Mutating a nanobody against chorismate mutase

The target was chorismate mutase, the enzyme that converts chorismate to prephenate. The site was a largely helical surface with adjoining loops, mixing hydrophobic and charged side chains. All structures and outcomes here are a model's predictions and have not been verified by experiment.

Target sequence: MIAIRGAITVNVDSKEAILEGTELMLRTIIEENNLNDDEIISIVFSATKDLTQIYPAVAARNLGITCASLLCVQEMYVAESLAKCLRILMHVEKNLLQKDIKHVYLRDAKILRPDLTKKG

Starting nanobody: DVQLVESGGGLVNPGGSLRLSCAASGRTFSERAYGWFRQAPGKEREFVVAILPTGITYDAVSLEGRFTISRDNAKNTVYLQINSLRPEDTAVYYCASTSETRRIRLRNEEVYDYWGQGTLVTVSS

Computed backbone of the complex, before any changes:
Amino acid sequence: MIAIRGAITVNVDSKEAILEGTELMLRTIIEENNLNDDEIISIVFSATKDLTQIYPAVAARNLGITCASLLCVQEMYVAESLAKCLRILMHVEKNLLQKDIKHVYLRDAKILRPDLTKKG
Amino acid sequence: DVQLVESGGGLVNPGGSLRLSCAASGRTFSERAYGWFRQAPGKEREFVVAILPTGITYDAVSLEGRFTISRDNAKNTVYLQINSLRPEDTAVYYCASTSETRRIRLRNEEVYDYWGQGTLVTVSS
Repeated sequence: MIAIRGAITVNVDSKEAILEGTELMLRTIIEENNLNDDEIISIVFSATKDLTQIYPAVAARNLGITCASLLCVQEMYVAESLAKCLRILMHVEKNLLQKDIKHVYLRDAKILRPDLTKKG
Repeated sequence: DVQLVESGGGLVNPGGSLRLSCAASGRTFSERAYGWFRQAPGKEREFVVAILPTGITYDAVSLEGRFTISRDNAKNTVYLQINSLRPEDTAVYYCASTSETRRIRLRNEEVYDYWGQGTLVTVSS
């Protein structure tokens, strides 16, 4: 069992922005790690409290993710932390080496783990 | 039984644009999803973009939105618009058809049961 992390920011608290950002993050994780639907065991989504218009998990359903268990939570508030931030923790059953896992940090979320984004 | 014929390939300059066409036979065109795949010399065939009967699309993130699929149900034709062409886009481009309805599955070539012969796009270096 392998765990993959993702994060992205959106510009505005709207259904459209939350879904678009979550979908981009999910697609990027799936494509960079070559994942199939049945390999994804669970996805925990978090959103900062300034994102209120829709559950990010709706983006996973819109992509046709049917096997994974989905949970949405509110990100713990921390003063002066990154705003309008969507995160995921994805658990995967696939024959992957831990060193070959590609975590995904997009847009302003790149500041969270610049050493882990797209190596090279 | 579906037959797919691609056309529109050719030689283009870097930064240019090109539109490929895929003519599909059969009365079930409007009920099927279509995808574009490509195979560069010496490489495995890779997913480019796909479209559901509903018009909803799914594209490869690595291609940075430069590839746009559309469909014309009246003409039984699928199009691939390729913008900002780069030398690494040189490949044979294939049109394919499937009854799959889930977007995430459309990137998997195993779900496609009908394939065209391909059309060559060459981007000069």

Residues are numbered sequentially along each chain, without an antibody numbering scheme. Initially, the binder's CDR2 residues Tyr58 and Asp59 and framework Val61 met the target helix bearing Arg27 and Glu31. From CDR3, Arg102, Arg103, Ile104 and Arg107 reached a patch including the target's Ile30, Asp37 and Leu63. Each step mutated the best design so far, the incumbent, and was judged against it.

1. Mutating the binder's tyrosine 58 to tryptophan and asparagine 108 to arginine was predicted to improve binding. Trp58 kept tyrosine's packing against the target's Arg27 and Leu63, while also reaching Ile30 and hydrogen bonding to Glu31. In CDR3, Asn108 had only grazed the target's Asn36, whereas Arg108 lay against it and hydrogen bonded to it and Asn34. Longer reach may have helped at either position. This design became the incumbent.

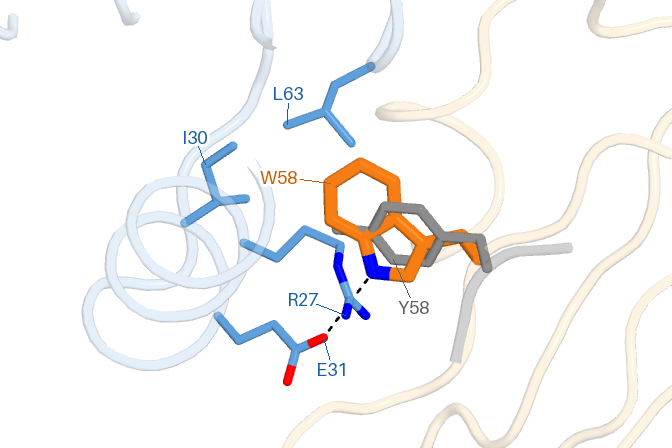
Tyrosine 58 to tryptophan, with the old side chain gray, the new one orange and the target's Arg27, Ile30, Glu31 and Leu63 blue. The close-ups each come from a single predicted structure, whose polar contacts are dashed; the text counts only contacts that most of the models share.

2. Changing tryptophan 58 to glutamine and arginine 108 to serine was predicted to impair binding severely. The model could not place this variant reliably, so its contacts were unknown. Smaller side chains plausibly sacrificed the ring's packing and the reach to the target's Asn34 and Asn36. The incumbent stayed.

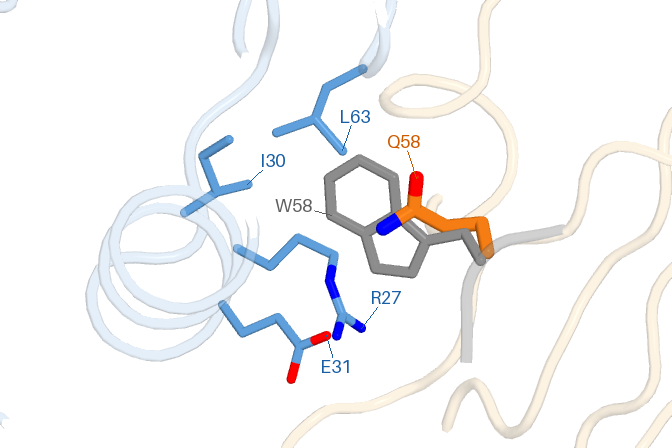
Tryptophan 58 to glutamine, overlaid on the earlier pose, with target Arg27, Ile30, Glu31 and Leu63.

3. With isoleucine 56 mutated to serine and arginine 103 to leucine, binding was predicted to improve. Position 56, in CDR2, made no lasting contact in either form. Leu103 gave up arginine's bonds to the target's Glu23 and Asn62 backbone but still rested on Leu63, and the binder's Arg102 regained a contact with Gly64 lost in step 1. A hydrophobic partner may have suited Leu63, though neither mutation was tested alone. Both were carried forward.

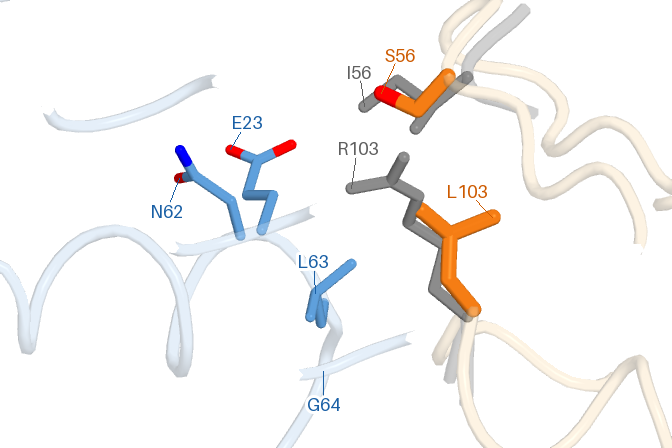
Arginine 103 to leucine and isoleucine 56 to serine, with target Glu23, Asn62, Leu63 and Gly64.

4. Arginine 102 to lysine, with leucine 103 to valine, was predicted to impair binding. Lys102 preserved the salt bridge to the target's Asp37 and hydrogen bond to Thr66 but lost Gly64, while Val103 still touched Leu63. The smaller side chains perhaps fitted less snugly, and neither was kept.

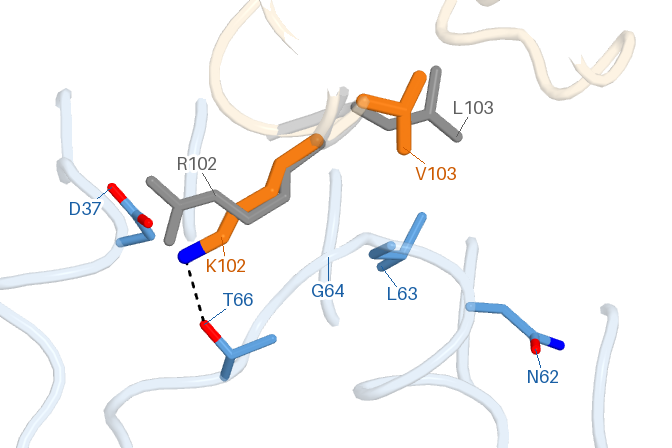
Arginine 102 to lysine and leucine 103 to valine, with target Asp37, Leu63, Gly64 and Thr66.

5. Mutating arginine 102 to phenylalanine and isoleucine 104 to tyrosine was predicted to impair binding greatly, and was rejected. No dependable pose emerged. Ile104 had nestled against the target's Ile30 and Asp37, where a ring might have been too bulky, and phenylalanine could not supply arginine's polar bonds.

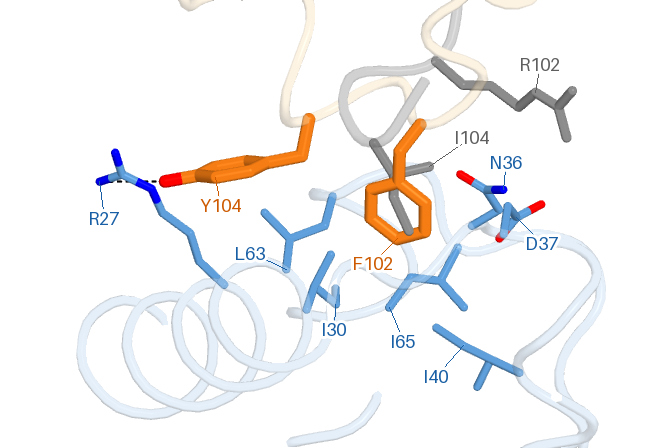
Isoleucine 104 to tyrosine and arginine 102 to phenylalanine, with target Ile30, Asp37, Leu63 and Ile65.

6. Returning tryptophan 58 to tyrosine while changing isoleucine 104 to threonine was predicted to impair binding sharply. Tyr58 retained the hydrogen bond to the target's Glu31 but fell short of Ile30. Thr104 kept the backbone hydrogen bond with Leu63 and leaned on that residue, leaving Ile30 and Asp37. Poorer hydrophobic cover of Ile30 was a likely cost. The incumbent stood.

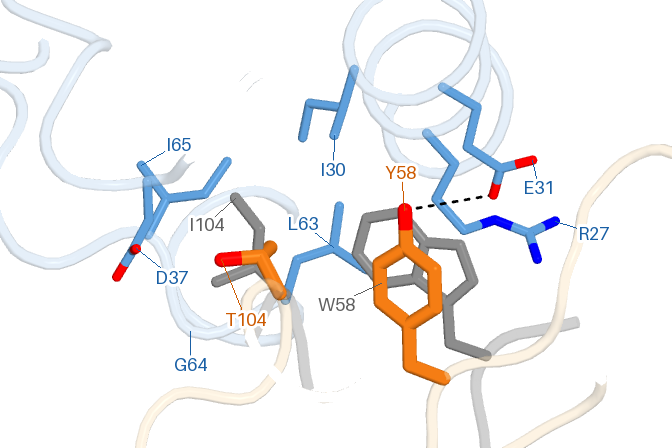
Isoleucine 104 to threonine and tryptophan 58 to tyrosine, with target Arg27, Ile30, Glu31, Asp37 and Leu63.

7. Arginine 102 to proline and isoleucine 104 to valine together were predicted to impair binding, and were dropped. Val104 reproduced isoleucine's contacts, but Pro102 abandoned the target's Asp37 and Thr66 and merely brushed Gly64. That pointed to position 102, without clearing the smaller valine.

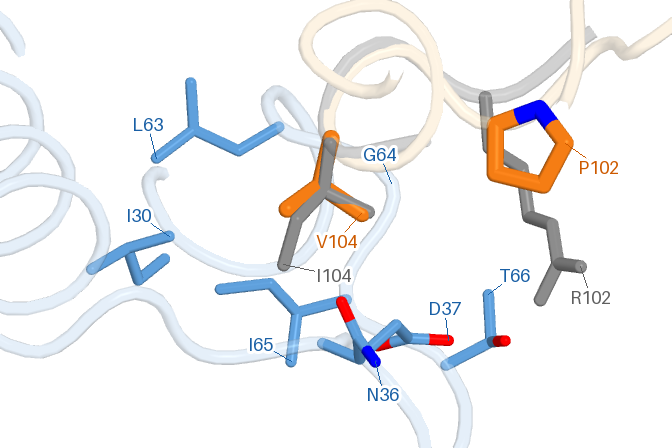
Isoleucine 104 to valine and arginine 102 to proline, with target Ile30, Asp37, Gly64 and Thr66.

8. When tryptophan 58 was changed to glutamate and isoleucine 104 to valine, the pair was predicted to impair binding severely. Glu58 formed a salt bridge with the target's Arg27 but lost Ile30, Glu31 and Leu63. Val104 stayed well packed, and the binder's Ser62 and Arg107 gained bonds to Glu31, although Arg107 released the Leu35 backbone. The new polar bonds apparently could not replace the ring, and the incumbent remained.

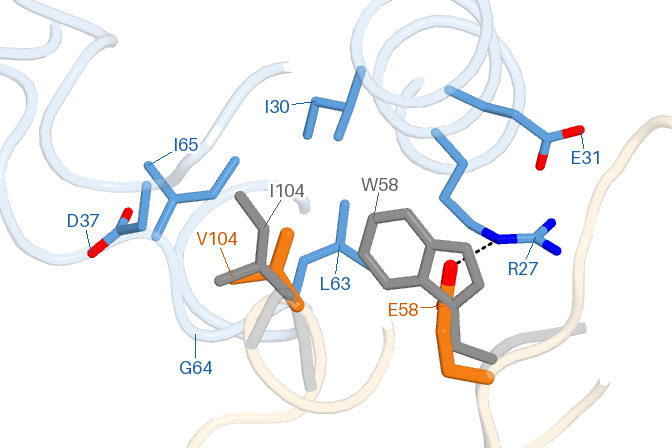
Isoleucine 104 to valine and tryptophan 58 to glutamate, with target Arg27, Ile30, Glu31 and Leu63.

9. Threonine 98 to serine and valine 111 to serine, both in CDR3, were predicted to improve binding. Neither position touched the target consistently before or after, so contacts did not explain the gain. An effect on loop shape was possible. This variant became the incumbent.

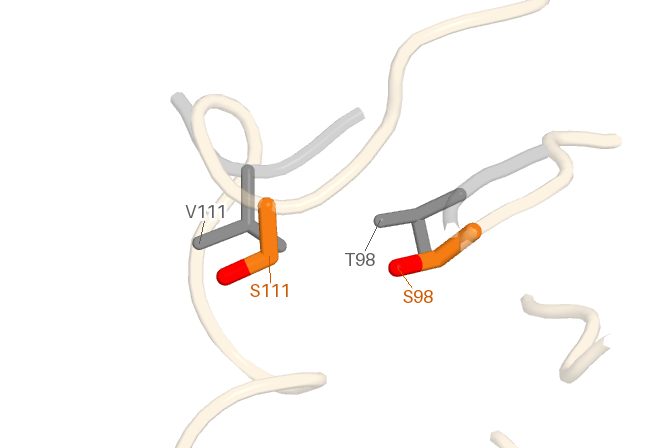
Threonine 98 to serine and valine 111 to serine, with no target residue near enough to draw.

10. Mutating tryptophan 58 to aspartate and aspartate 59 to glycine was predicted to impair binding. Asp58 took over Asp59's salt bridge to the target's Arg27, while Gly59 made only glancing contact. The binder's Ser62 gained bonds to Glu31, but the ring's packing vanished and Arg107 lost its hold. Relocating the charge seemingly did not compensate, and the variant was discarded.

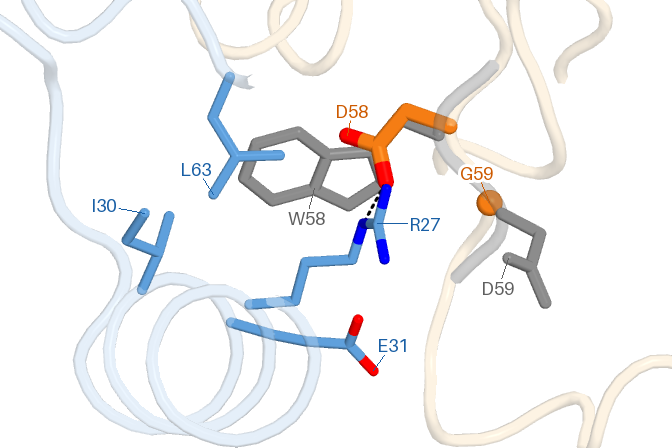
Tryptophan 58 to aspartate and aspartate 59 to glycine, with target Arg27, Ile30, Glu31 and Leu63.

11. Arginine 102 to alanine, with leucine 103 to asparagine, was predicted to impair binding strongly. In the current incumbent, Arg102 simply lay against the target's Gly64 and Thr66, and alanine reached only Gly64. Polar Asn103 scarcely met Leu63, suggesting a poor substitute for leucine's hydrophobic surface. Neither mutation was retained.

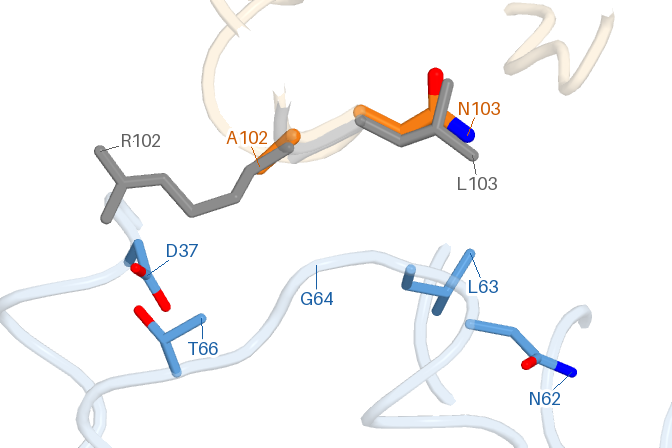
Arginine 102 to alanine and leucine 103 to asparagine, with target Asn62, Leu63, Gly64 and Thr66.

12. Changing arginine 102 to proline and arginine 105 to leucine was predicted to impair binding. Pro102 touched the target's Gly64 but not Thr66. The incumbent's salt bridge to Asp37 now came from Arg105 in CDR3, and uncharged Leu105 hardly reached that carboxylate. Either loss could have mattered, and both arginines stayed.

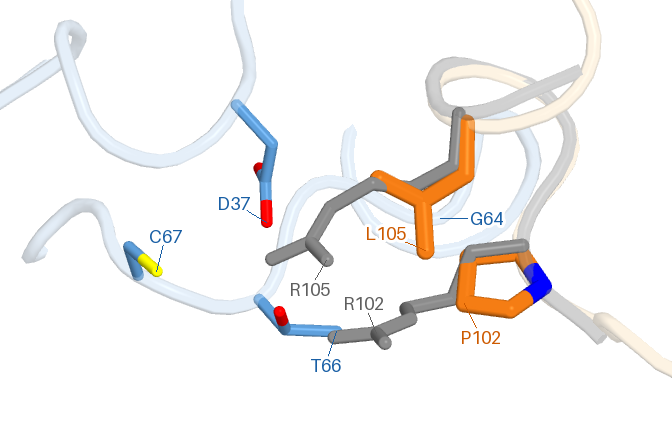
Arginine 102 to proline and arginine 105 to leucine, with target Asp37, Gly64 and Thr66.

13. Aspartate 59 to glutamine and leucine 103 to isoleucine were predicted to impair binding greatly, and were set aside. Gln59 kept the backbone hydrogen bond to the target's Arg27 but lost the salt bridge, with no replacement as in step 10. Ile103 still met Leu63. The missing charge was the visible suspect, although isoleucine's different branching could also have hurt.

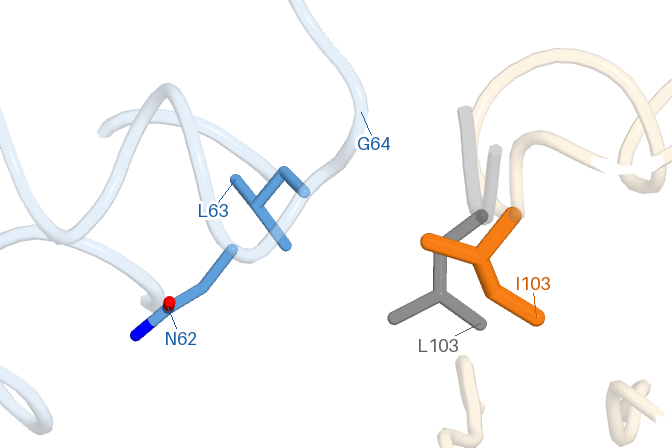
Leucine 103 to isoleucine, with target Asn62, Leu63 and Gly64.

14. Mutating arginine 102 to asparagine and isoleucine 104 to glycine was predicted to impair binding severely. Asn102 traded packing for a hydrogen bond to the target's Gly64 backbone. Gly104 lost all of isoleucine's packing and its backbone bond with Leu63, and the binder's Arg105 let go of Asp37. Removing this side chain probably loosened the loop. The incumbent was unchanged.

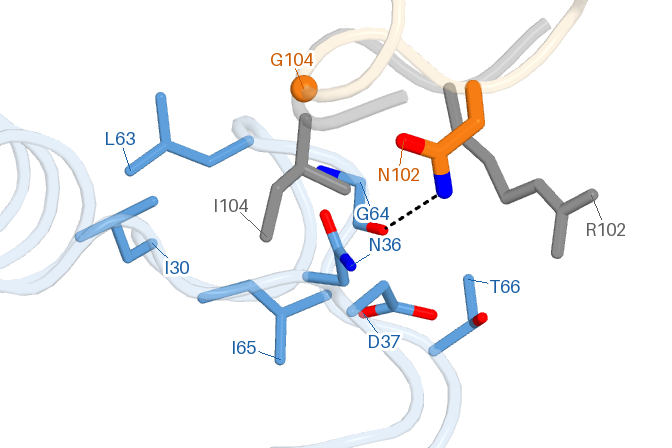
Isoleucine 104 to glycine and arginine 102 to asparagine, with target Ile30, Asp37, Leu63 and Gly64.

15. Leucine 103 to tyrosine, with arginine 105 to tyrosine, was predicted to impair binding sharply. Tyr103 extended beyond the target's Leu63 to Arg27, Ile30 and Glu31, while the binder's Trp58 lost Ile30 and Glu31, suggesting that the rings competed for one surface. Tyr105 reduced the Asp37 salt bridge to a hydrogen bond. The variant was rejected.

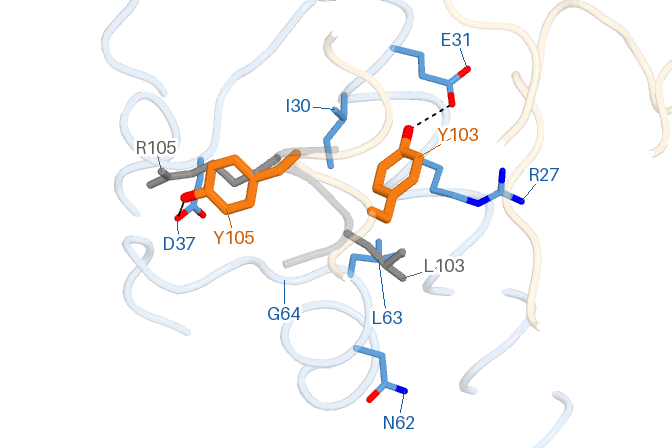
Leucine 103 to tyrosine and arginine 105 to tyrosine, with target Ile30, Glu31, Asp37 and Leu63.

16. Isoleucine 104 to phenylalanine and arginine 108 to tyrosine were predicted to impair binding strongly. Phe104 added contacts with the target's Asn36 and Ile65, but the binder's Arg102 lost Gly64 and Thr66, and Arg105 packed less against Asp37. Tyr108 still hydrogen bonded to Asn36 without lying against it. The ring at 104 may have displaced its neighbors, and the incumbent held.

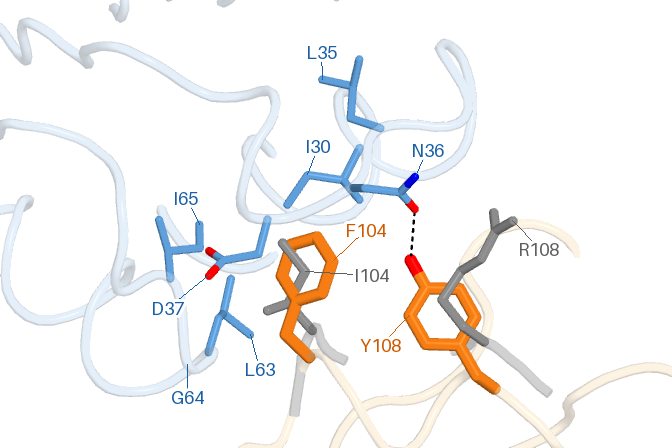
Isoleucine 104 to phenylalanine and arginine 108 to tyrosine, with target Ile30, Asn36, Asp37 and Ile65.

The best design came from step 9 and carried Ser56, Trp58, Ser98, Leu103, Arg108 and Ser111. It had a confidently modelled interface and was predicted to bind far better than the starting nanobody.

Final sequence: DVQLVESGGGLVNPGGSLRLSCAASGRTFSERAYGWFRQAPGKEREFVVAILPTGSTWDAVSLEGRFTISRDNAKNTVYLQINSLRPEDTAVYYCASSSETRLIRLRREESYDYWGQGTLVTVSS

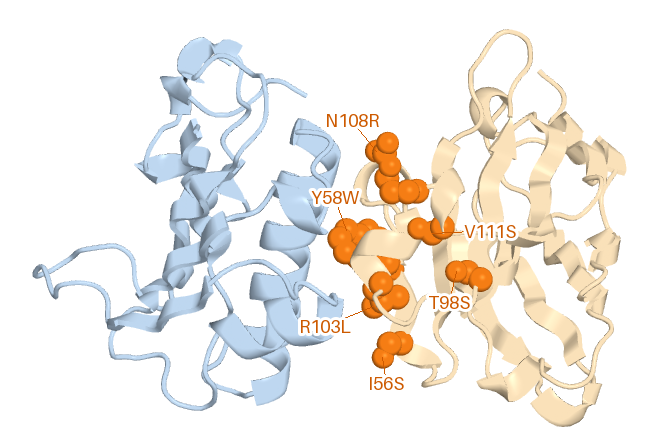
The final complex, with the target pale blue, the binder pale orange and side chains differing from the start as orange spheres.

Because mutations came in pairs, preferences at single positions remained inferences. The predictions favored covering the target's Ile30 and Leu63 with fitted hydrophobic side chains: a large ring at binder position 58, leucine at 103, and isoleucine at 104, whose backbone also bonded to Leu63. Around this core they favored an acid at 59 for the target's Arg27, Val61 against the same helix, and arginines at 102 along Gly64 and Thr66, at 105 beside Asp37, at 107 by the Leu35 backbone and at 108 on Asn36. They disfavored small or acidic replacements for Trp58, rings at 103 or 104, a polar or absent side chain at 104, and loss of the salt bridges to Arg27 and Asp37. Extra contacts were not enough when neighboring residues lost theirs.